The target is a LytR/AlgR family response regulator transcription factor from Enterococcus cecorum, possibly a single domain of it.

Target sequence: MDEFVYFKVDDRYIEVHLVNKKDNFLILSRIKDLEQKFVELPFIRCHKSYIISLIQSEKITVTSASLSNQETIPVGRRFYPKL

Starting nanobody, numbered sequentially along the chain: QVQLVESGGGLVQAGGSLRLSCAVSGRDIRINRGGWFRQAPGKEREFVATIRSSSGSTLYADSVKGRFTISRDTAKNMVFLQMNSLKIEDTALYYCAVLVFQYDYETGEYEYRNYWGQGTQVTVSS

Predicted complex (target, then binder):
Amino acid sequence: MDEFVYFKVDDRYIEVHLVNKKDNFLILSRIKDLEQKFVELPFIRCHKSYIISLIQSEKITVTSASLSNQETIPVGRRFYPKL
Amino acid sequence: QVQLVESGGGLVQAGGSLRLSCAVSGRDIRINRGGWFRQAPGKEREFVATIRSSSGSTLYADSVKGRFTISRDTAKNMVFLQMNSLKIEDTALYYCAVLVFQYDYETGEYEYRNYWGQGTQVTVSS
């Protein structure tokens, strides 16, 4: 659970981004289905194309989320109020 | 500015109970989500329980279901973990983690920020 940093839509796949970047992988899934699996877990959909780990998030603003791996992920207008 | 204080750990015999507390202090803040995690020696940190402050909805790791209860006090910005029927395998350093909604005076905007405690030791003896 702690190894996941974020999930990103890539065409018909989801990129799974881990704390250890060399272990990143793809899954065949829709982001909405993945979001449903994460209901009440420490993951949140912050953009039409992204789900982030709240554990690995350092700061979330109306435009972006800063993550523990030094990446910045966009936050969508429709998603920020749902946090 | 925001401070997180954990308490309630200690030594307890198997079958006993402990209550962990996590208090978050700061101006113009509220807890959005709280959670407990634990790390035993030689093991990776694992999820224990989480609570969404607004709804009170909870989720537990299978290993603690029916024995542990997470709760919160929204007015006091506190998160709790009631641990009953403790087992030797529950021995670990327990961490509180909170997603805090707060005002950033430098930017003039609200933000969510994640905070972790230093951990409180729980030791269960036979």
């Amino acid at each position: 659970m702690d190894e996941f940093v974020y999930f990103k839509v890539d065409d018909r796949y989801i990129e799974v981004h881990l704390v250890n970047k060399k272990d990143n992988f793809l899954i065949l899934s829709r982001i909405k289905d993945l979001e449903q699996k994460f209901v009440e877990l420490p993951f949140i959909r912050c953009h039409k194309s992204y789900i982030i780990s709240l554990i690995q998030s350092e700061k979330i603003t109306v435009t972006s989320a800063s993550l523990s791996n030094q990446e910045t992920i966009p936050v969508g207008r429709r998603f920020y109020p749902k946090l | 500015q925001v401070q997180l204080v954990e308490s309630g750990g200690g030594l307890v015999q198997a079958g006993g109970s402990l209550r962990l507390s996590c208090a978050v202090s700061g101006r113009d803040i509220r807890i959005n989500r709280g959670g407990w995690f634990r790390q035993a020696p030689g093991k990776e940190r694992e999820f224990v329980a989480t609570i969404r402050s607004s709804s009170g909805s909870t989720l537990y790791a299978d290993s603690v279901k029916g024995r542990f209860t997470i709760s919160r006090d929204t007015a006091k910005n506190m998160v709790f973990l009631q641990m009953n029927s403790l087992k030797i395998e529950d021995t670990a350093l327990y961490y509180c983690a909170v997603l805090v909604f707060q005002y950033d005076y430098e930017t003039g905007e609200y933000e969510y920020r994640n905070y972790w405690g230093q951990g409180t030791q729980v030791t269960v003896s036979s």

All structures and binding effects below are computed predictions, not experimental measurements.

## Variant 1: N32 and G35

If you make N32→T/G35→W in this binder, predicted binding to the target goes up. G35 has no side chain to offer, whereas W35 lays its ring against target P42 and L54. Position 32 merely gives up a faint contact with target L83. The new hydrophobic packing is a plausible cause, though this pair cannot separate the two mutations. Both enter the parent sequence.

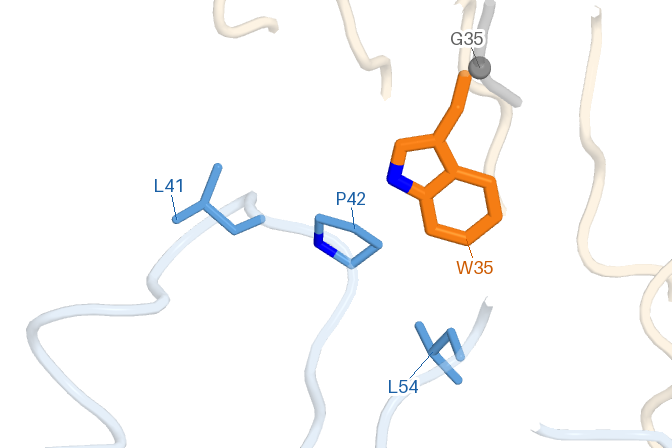
G35→W near target L41, P42 and L54, with the old side chain in gray, the new one in orange and target residues in blue. Here and below, any dashes link polar atoms that lie close in one sampled model; only those that persist from model to model count as bonds in the text.

## Variant 2: E111 and Y112

For E111→R/Y112→R, the computed call on binding is strongly unfavorable. In the parent, E111 rests against target K59, while Y112 pairs backbone to backbone with target I60 and nestles among I60, Y80 and L83. The variant cannot be placed reliably on the target, so its contacts are unknown. Positive charges beside a lysine and in a hydrophobic site could both be costly. Neither mutation is kept.

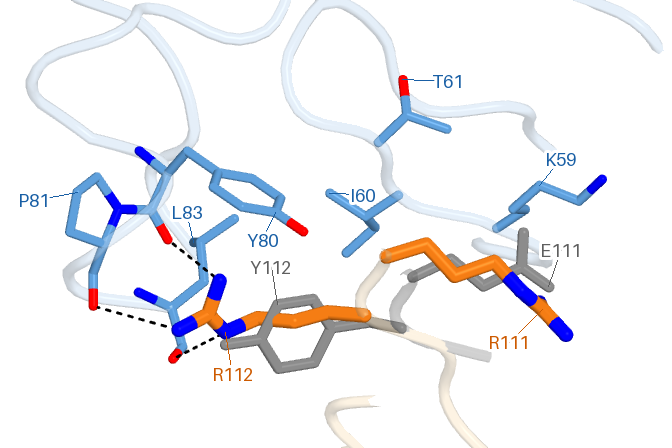
E111→R/Y112→R with target K59, I60, Y80 and L83.

## Variant 3: W35

W35→G is expected to weaken binding. Going back to glycine removes the contacts with target P42 and L54. Because T32 is still present, this isolates the tryptophan and shows that it contributes in its own right. W35 stays.

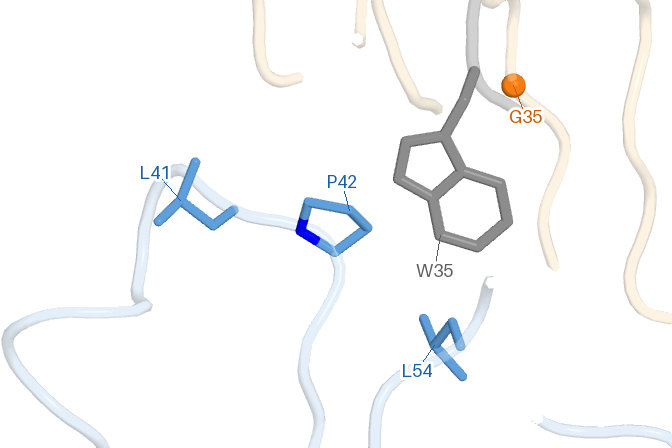
W35→G beside target L41, P42 and L54.

## Variant 4: E111

Consider E111→W. Relative to the parent sequence, predicted affinity is lowered. Tryptophan keeps the contact with target K59 and reaches T61, and binder R113 no longer sits close to the like charge of K59. Those changes look helpful, so the contacts don't explain the loss. The parent keeps E111.

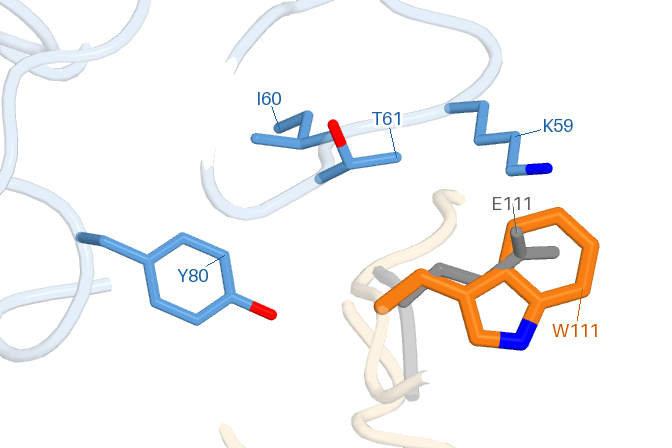
E111→W beside target K59, I60, T61 and Y80.

## Variant 5: R52

The R52→M variant's modelled engagement with the target fades. Arginine in this CDR2 position hydrogen-bonds to the backbone of target K82; methionine cannot, and finds no lasting partner. Binder F37, F47 and L59 also trade their contacts for target P42, E40 and V39, respectively. The lost bond may matter in this arrangement, and R52 is retained.

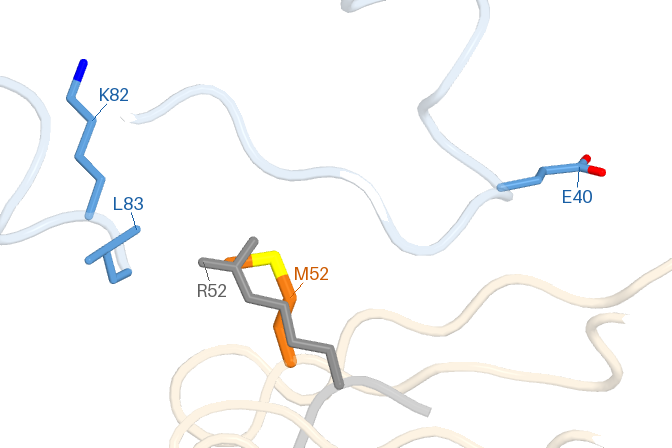
R52→M near target E40, K82 and L83.

## Variant 6: R52 and R113

Compared with the parent sequence, the binder carrying R52→D/R113→Q shows a large predicted loss of affinity. D52 loses the bond to target K82. Q113 removes a positive charge beside target K59, but also leaves that residue's surface and only grazes E58. New salt bridges from binder D104 and E111 to K59 do not rescue the pair, which is dropped.

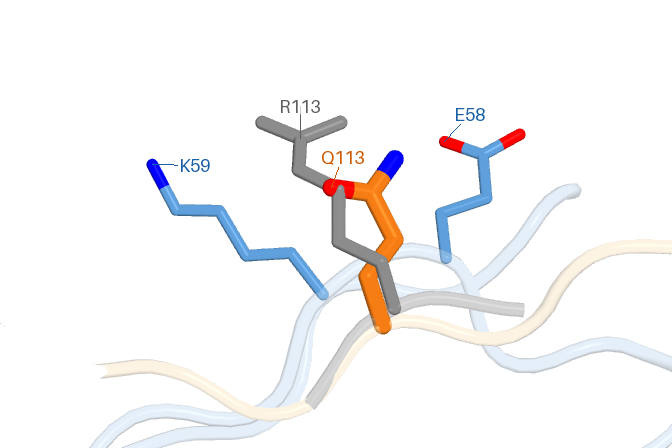
R113→Q beside target E58 and K59.

## Variant 7: R113

If you make R113→E, predicted binding goes down. Reversing a charge next to target K59 looks sensible, and binder D104 and E111 do form salt bridges with that lysine. However, E113 only brushes target E58 and K59, where arginine lay against K59. Lost packing, or an acid close to E58, may outweigh the gains. R113 stays.

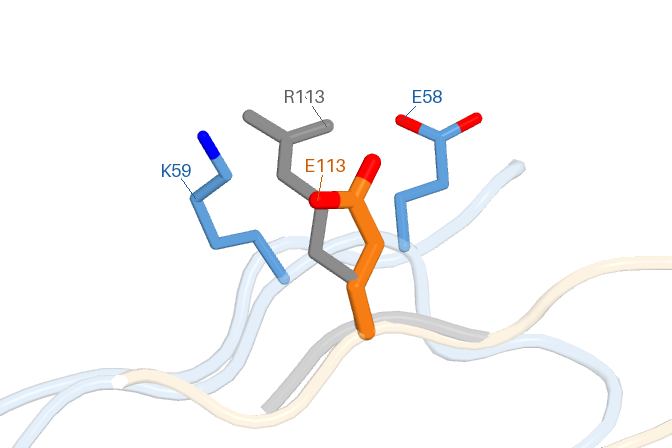
R113→E beside target E58 and K59.

## Variant 8: N114

The computed verdict on N114→F is strongly favorable. Asparagine hydrogen-bonds to the backbone of target L54 and I55. Phenylalanine instead covers those helical residues and P42, and burying this hydrophobic patch is probably worth more than the polar bonds.

Nearby, binder W35 gains a hydrogen bond to the target E40 backbone, while F37 and F47 move onto target P42 and E40. Binder R52 loses its bond to K82, so that bond is evidently not essential. F114 joins the parent sequence.

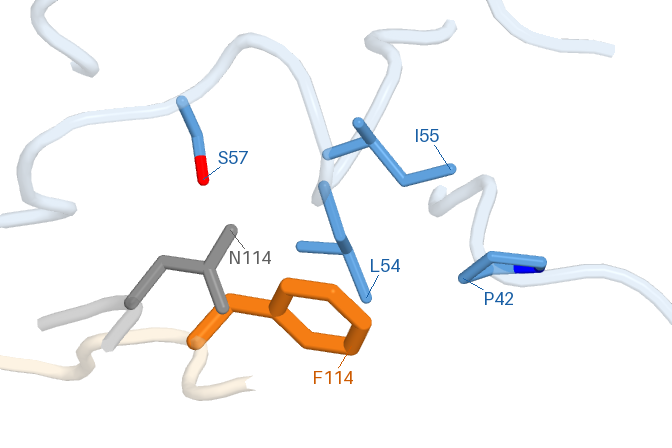
N114→F beside target P42, L54, I55 and S57.

## Variant 9: Y110 and E111

Y110→D/E111→W is expected to improve binding. Y110 hardly reaches target Y80, whereas D110 sits against it and hydrogen-bonds to it through both side chain and backbone. W111 extends the contact with target K59 to T61 and adds its own backbone bond to Y80.

E111→W alone was unfavorable in an earlier parent, where it lacked that bond. D110, F114 or both may let this stretch of CDR3 settle against Y80. Both mutations are carried forward.

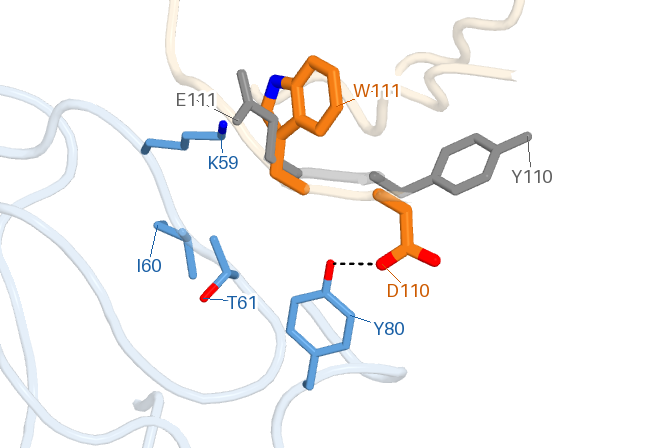
Y110→D/E111→W beside target K59, I60, T61 and Y80.

## Variant 10: Y112 and R113

Consider Y112→W/R113→W. Against the parent sequence, predicted affinity is sharply lowered. W112 keeps the pairing with target I60 and spreads to T61 and V62, but lacks tyrosine's hydrogen bond to the Y80 backbone. W113 touches target E58 and K59 without arginine's bond to the E58 backbone. Binder D110 and W111 also lose their backbone bonds to Y80, suggesting that the bulk unseats the loop. The pair is discarded.

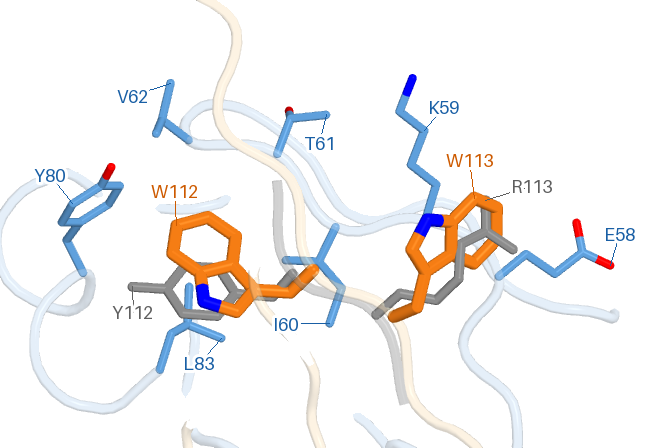
Y112→W/R113→W beside target E58, K59, I60, V62 and Y80.

## Variant 11: L59 and L99

The L59→F/L99→G variant's engagement with the target likely weakens. Binder F59 keeps target E40 but loses V39, and G99 gives up leucine's contacts with target L54 and L83. Binder W35 also leaves L54, and Y112 leaves Y80. Glycine may loosen the packing around it, although F59 could share the blame. Both leucines stay.

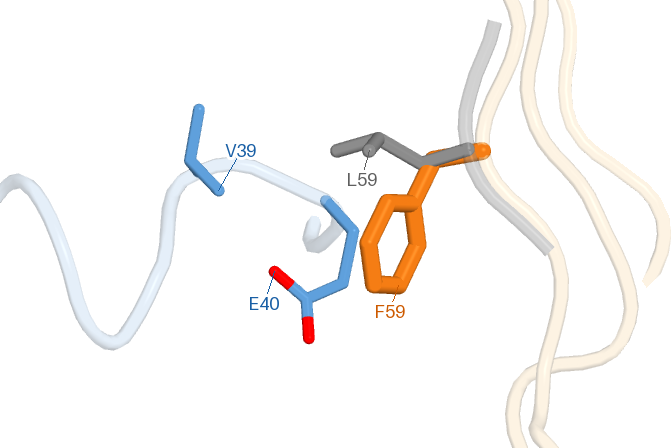
L59→F beside target V39 and E40.

## Variant 12: R113

In comparison to the parent sequence, the binder carrying R113→K shows essentially no change in predicted affinity. Lysine still lies against target E58 but lacks the hydrogen bond to its backbone. A long, positive side chain seems sufficient here. The parent keeps R113.

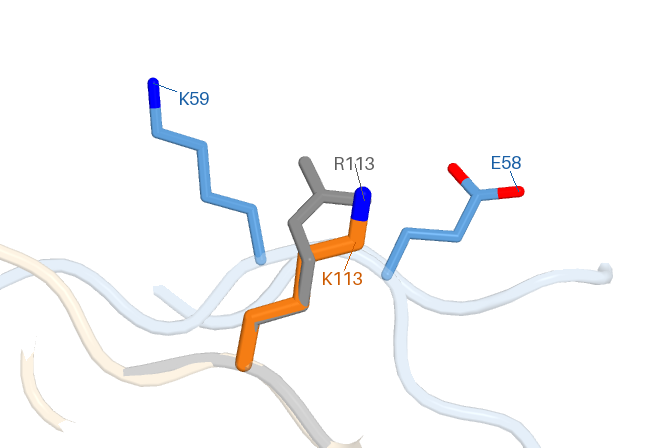
R113→K beside target E58 and K59.

## Variant 13: W111 and F114

If you make W111→V/F114→Y, predicted binding drops steeply. V111 retains target K59 but loses T61 and the backbone bond to Y80, and binder D110 loses its bonds to Y80 too. Y114 touches the same target P42, L54 and I55 as phenylalanine, but brings a hydroxyl to a hydrophobic patch. Either change could be responsible, and neither is kept.

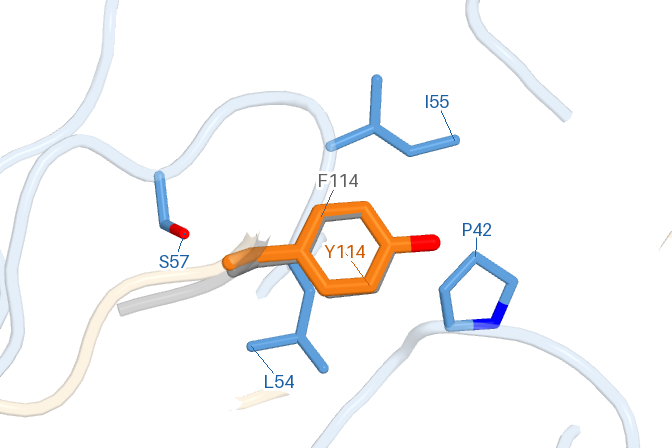
F114→Y beside target P42, L54, I55 and S57.

## Variant 14: T32 and Y112

For T32→Y/Y112→F, the computed call is unfavorable. Y32 trades a slight touch on target L83 for contact with P81. F112 keeps the backbone pairing with target I60, but its ring leaves I60 and L83 to sit against Y80 and P81. It cannot bond to the Y80 backbone, and binder D110 loses its side-chain hold on Y80. The tyrosine hydroxyl may help position the ring, though Y32 confounds the test. The parent is unchanged.

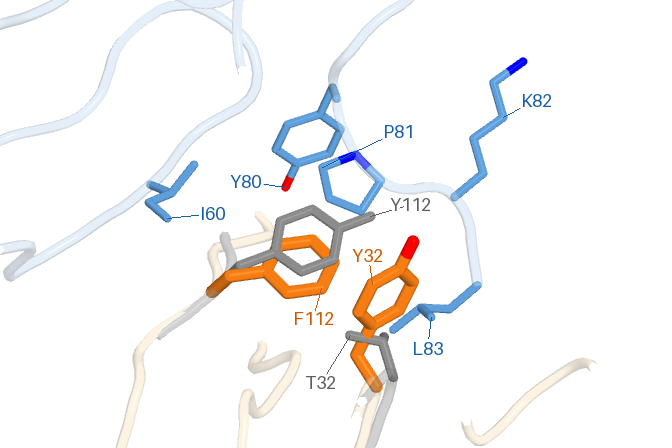
T32→Y/Y112→F near target I60, Y80, P81 and L83.

## Variant 15: R33 and W35

R33→V/W35→L is expected to weaken binding greatly. V33 loses target I44 and only skims L54 and L83. L35 holds target P42 but gives up L41, L54 and the hydrogen bond to E40, and the binder shifts on the target. Together with the glycine reversion, this suggests that position 35 needs a large ring. Both mutations are dropped.

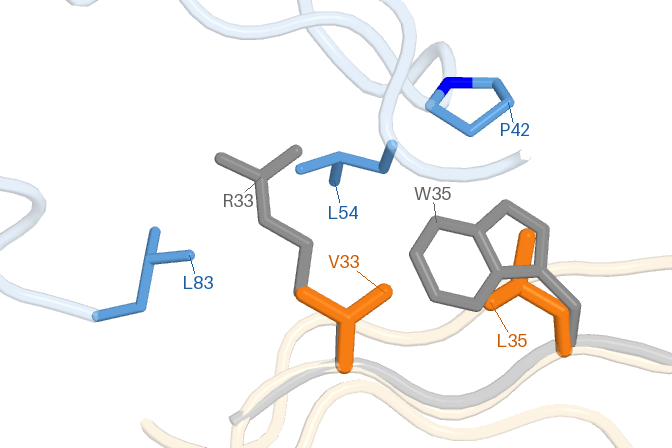
R33→V/W35→L near target P42, L54 and L83, with the old binder laid onto the new pose.

## Variant 16: L99 and Y112

Consider L99→M/Y112→L. Predicted affinity falls far below that of the parent sequence. M99 keeps target L54 but not L83. L112 preserves the backbone pairing with target I60, yet loses side-chain contact with it and the bond to Y80. The pairing alone is apparently not enough, though M99 may add to the loss. Neither is adopted.

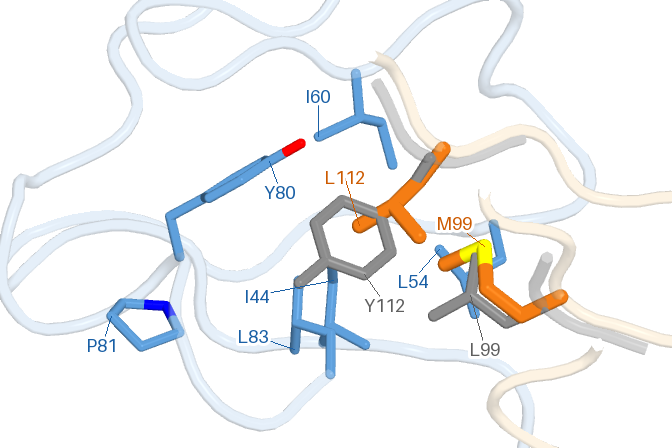
L99→M/Y112→L near target L54, I60, Y80 and L83.

## Variant 17: L99 and F101

The L99→N/F101→Y variant's engagement with the target likely remains steady. N99 still meets target L54 while losing L83, and position 101 only grazes target Y80 with either ring. So position 99 apparently need not be hydrophobic or reach L83, which points toward Y112→L as the costlier half of the previous variant. The parent stays as it is.

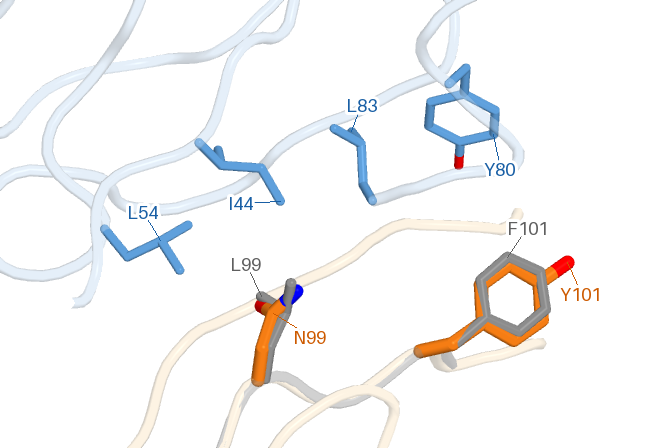
L99→N/F101→Y near target L54, Y80 and L83.

## Variant 18: L99 and F114

Next to the parent sequence, the binder carrying L99→S/F114→Y shows a large loss of predicted affinity. S99 loses target L83 and scarcely reaches L54. Y114 again keeps phenylalanine's contacts, and again binder D110 and W111 lose bonds to target Y80. That repetition makes Y114 a suspect, although it is never tested alone. The pair is not kept.

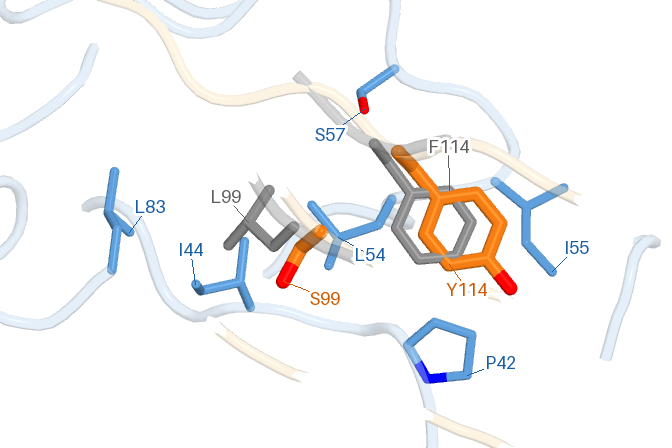
L99→S/F114→Y near target P42, L54, I55 and L83.

## Variant 19: R33 and L59

If you make R33→Q/L59→M, predicted binding stays put. Q33 gives up the contact with target I44, while M59 covers target V39 and E40 as leucine does. R33 therefore looks dispensable, which makes W35→L the likelier cause of the loss in variant 15. The parent is retained.

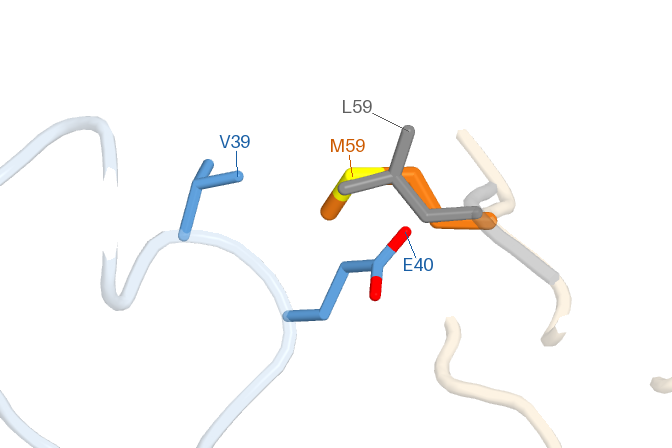
L59→M beside target V39 and E40.

## What this target wants

The best design is the one from variant 9, carrying N32→T/G35→W/Y110→D/E111→W/N114→F. It is predicted to bind far better than the start, with a confidently modelled interface.

Final sequence: QVQLVESGGGLVQAGGSLRLSCAVSGRDIRITRGWWFRQAPGKEREFVATIRSSSGSTLYADSVKGRFTISRDTAKNMVFLQMNSLKIEDTALYYCAVLVFQYDYETGEDWYRFYWGQGTQVTVSS

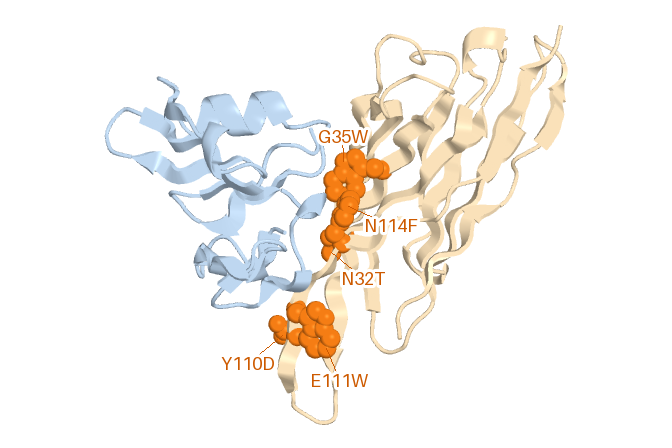
The final complex, with the target in pale blue, the binder in pale orange and side chains that differ from the start as orange spheres.

The predictions favor large aromatic side chains over the target's hydrophobic patch at P42, L54 and I55. Binder W35 and F114 each have single-mutation support, and framework F37 and W116 add contacts around them.

They also favor CDR3 lying along the target's E58–T61 strand and holding Y80. Tyrosine suits binder position 112, pairing with target I60, fitting among I60, Y80 and L83, and bonding to the Y80 backbone. D110 and W111 are favored as a pair in the presence of F114. Position 113 does best with arginine or lysine against target E58. Binder positions 33, 59, 99 and 101 allow some substitution, at least in the pairs tried.

The predictions argue against shrinking W35, putting an acid at 113 or replacing R52 with methionine, though the last two were tested only in an earlier parent. From paired mutations, they also caution against replacing Y112, adding a hydroxyl to F114 or cutting L99 down to glycine or serine. Extra contacts and salt bridges do not guarantee a predicted gain, and every variant that costs the D110–Y112 stretch its bonds to target Y80 fares worse.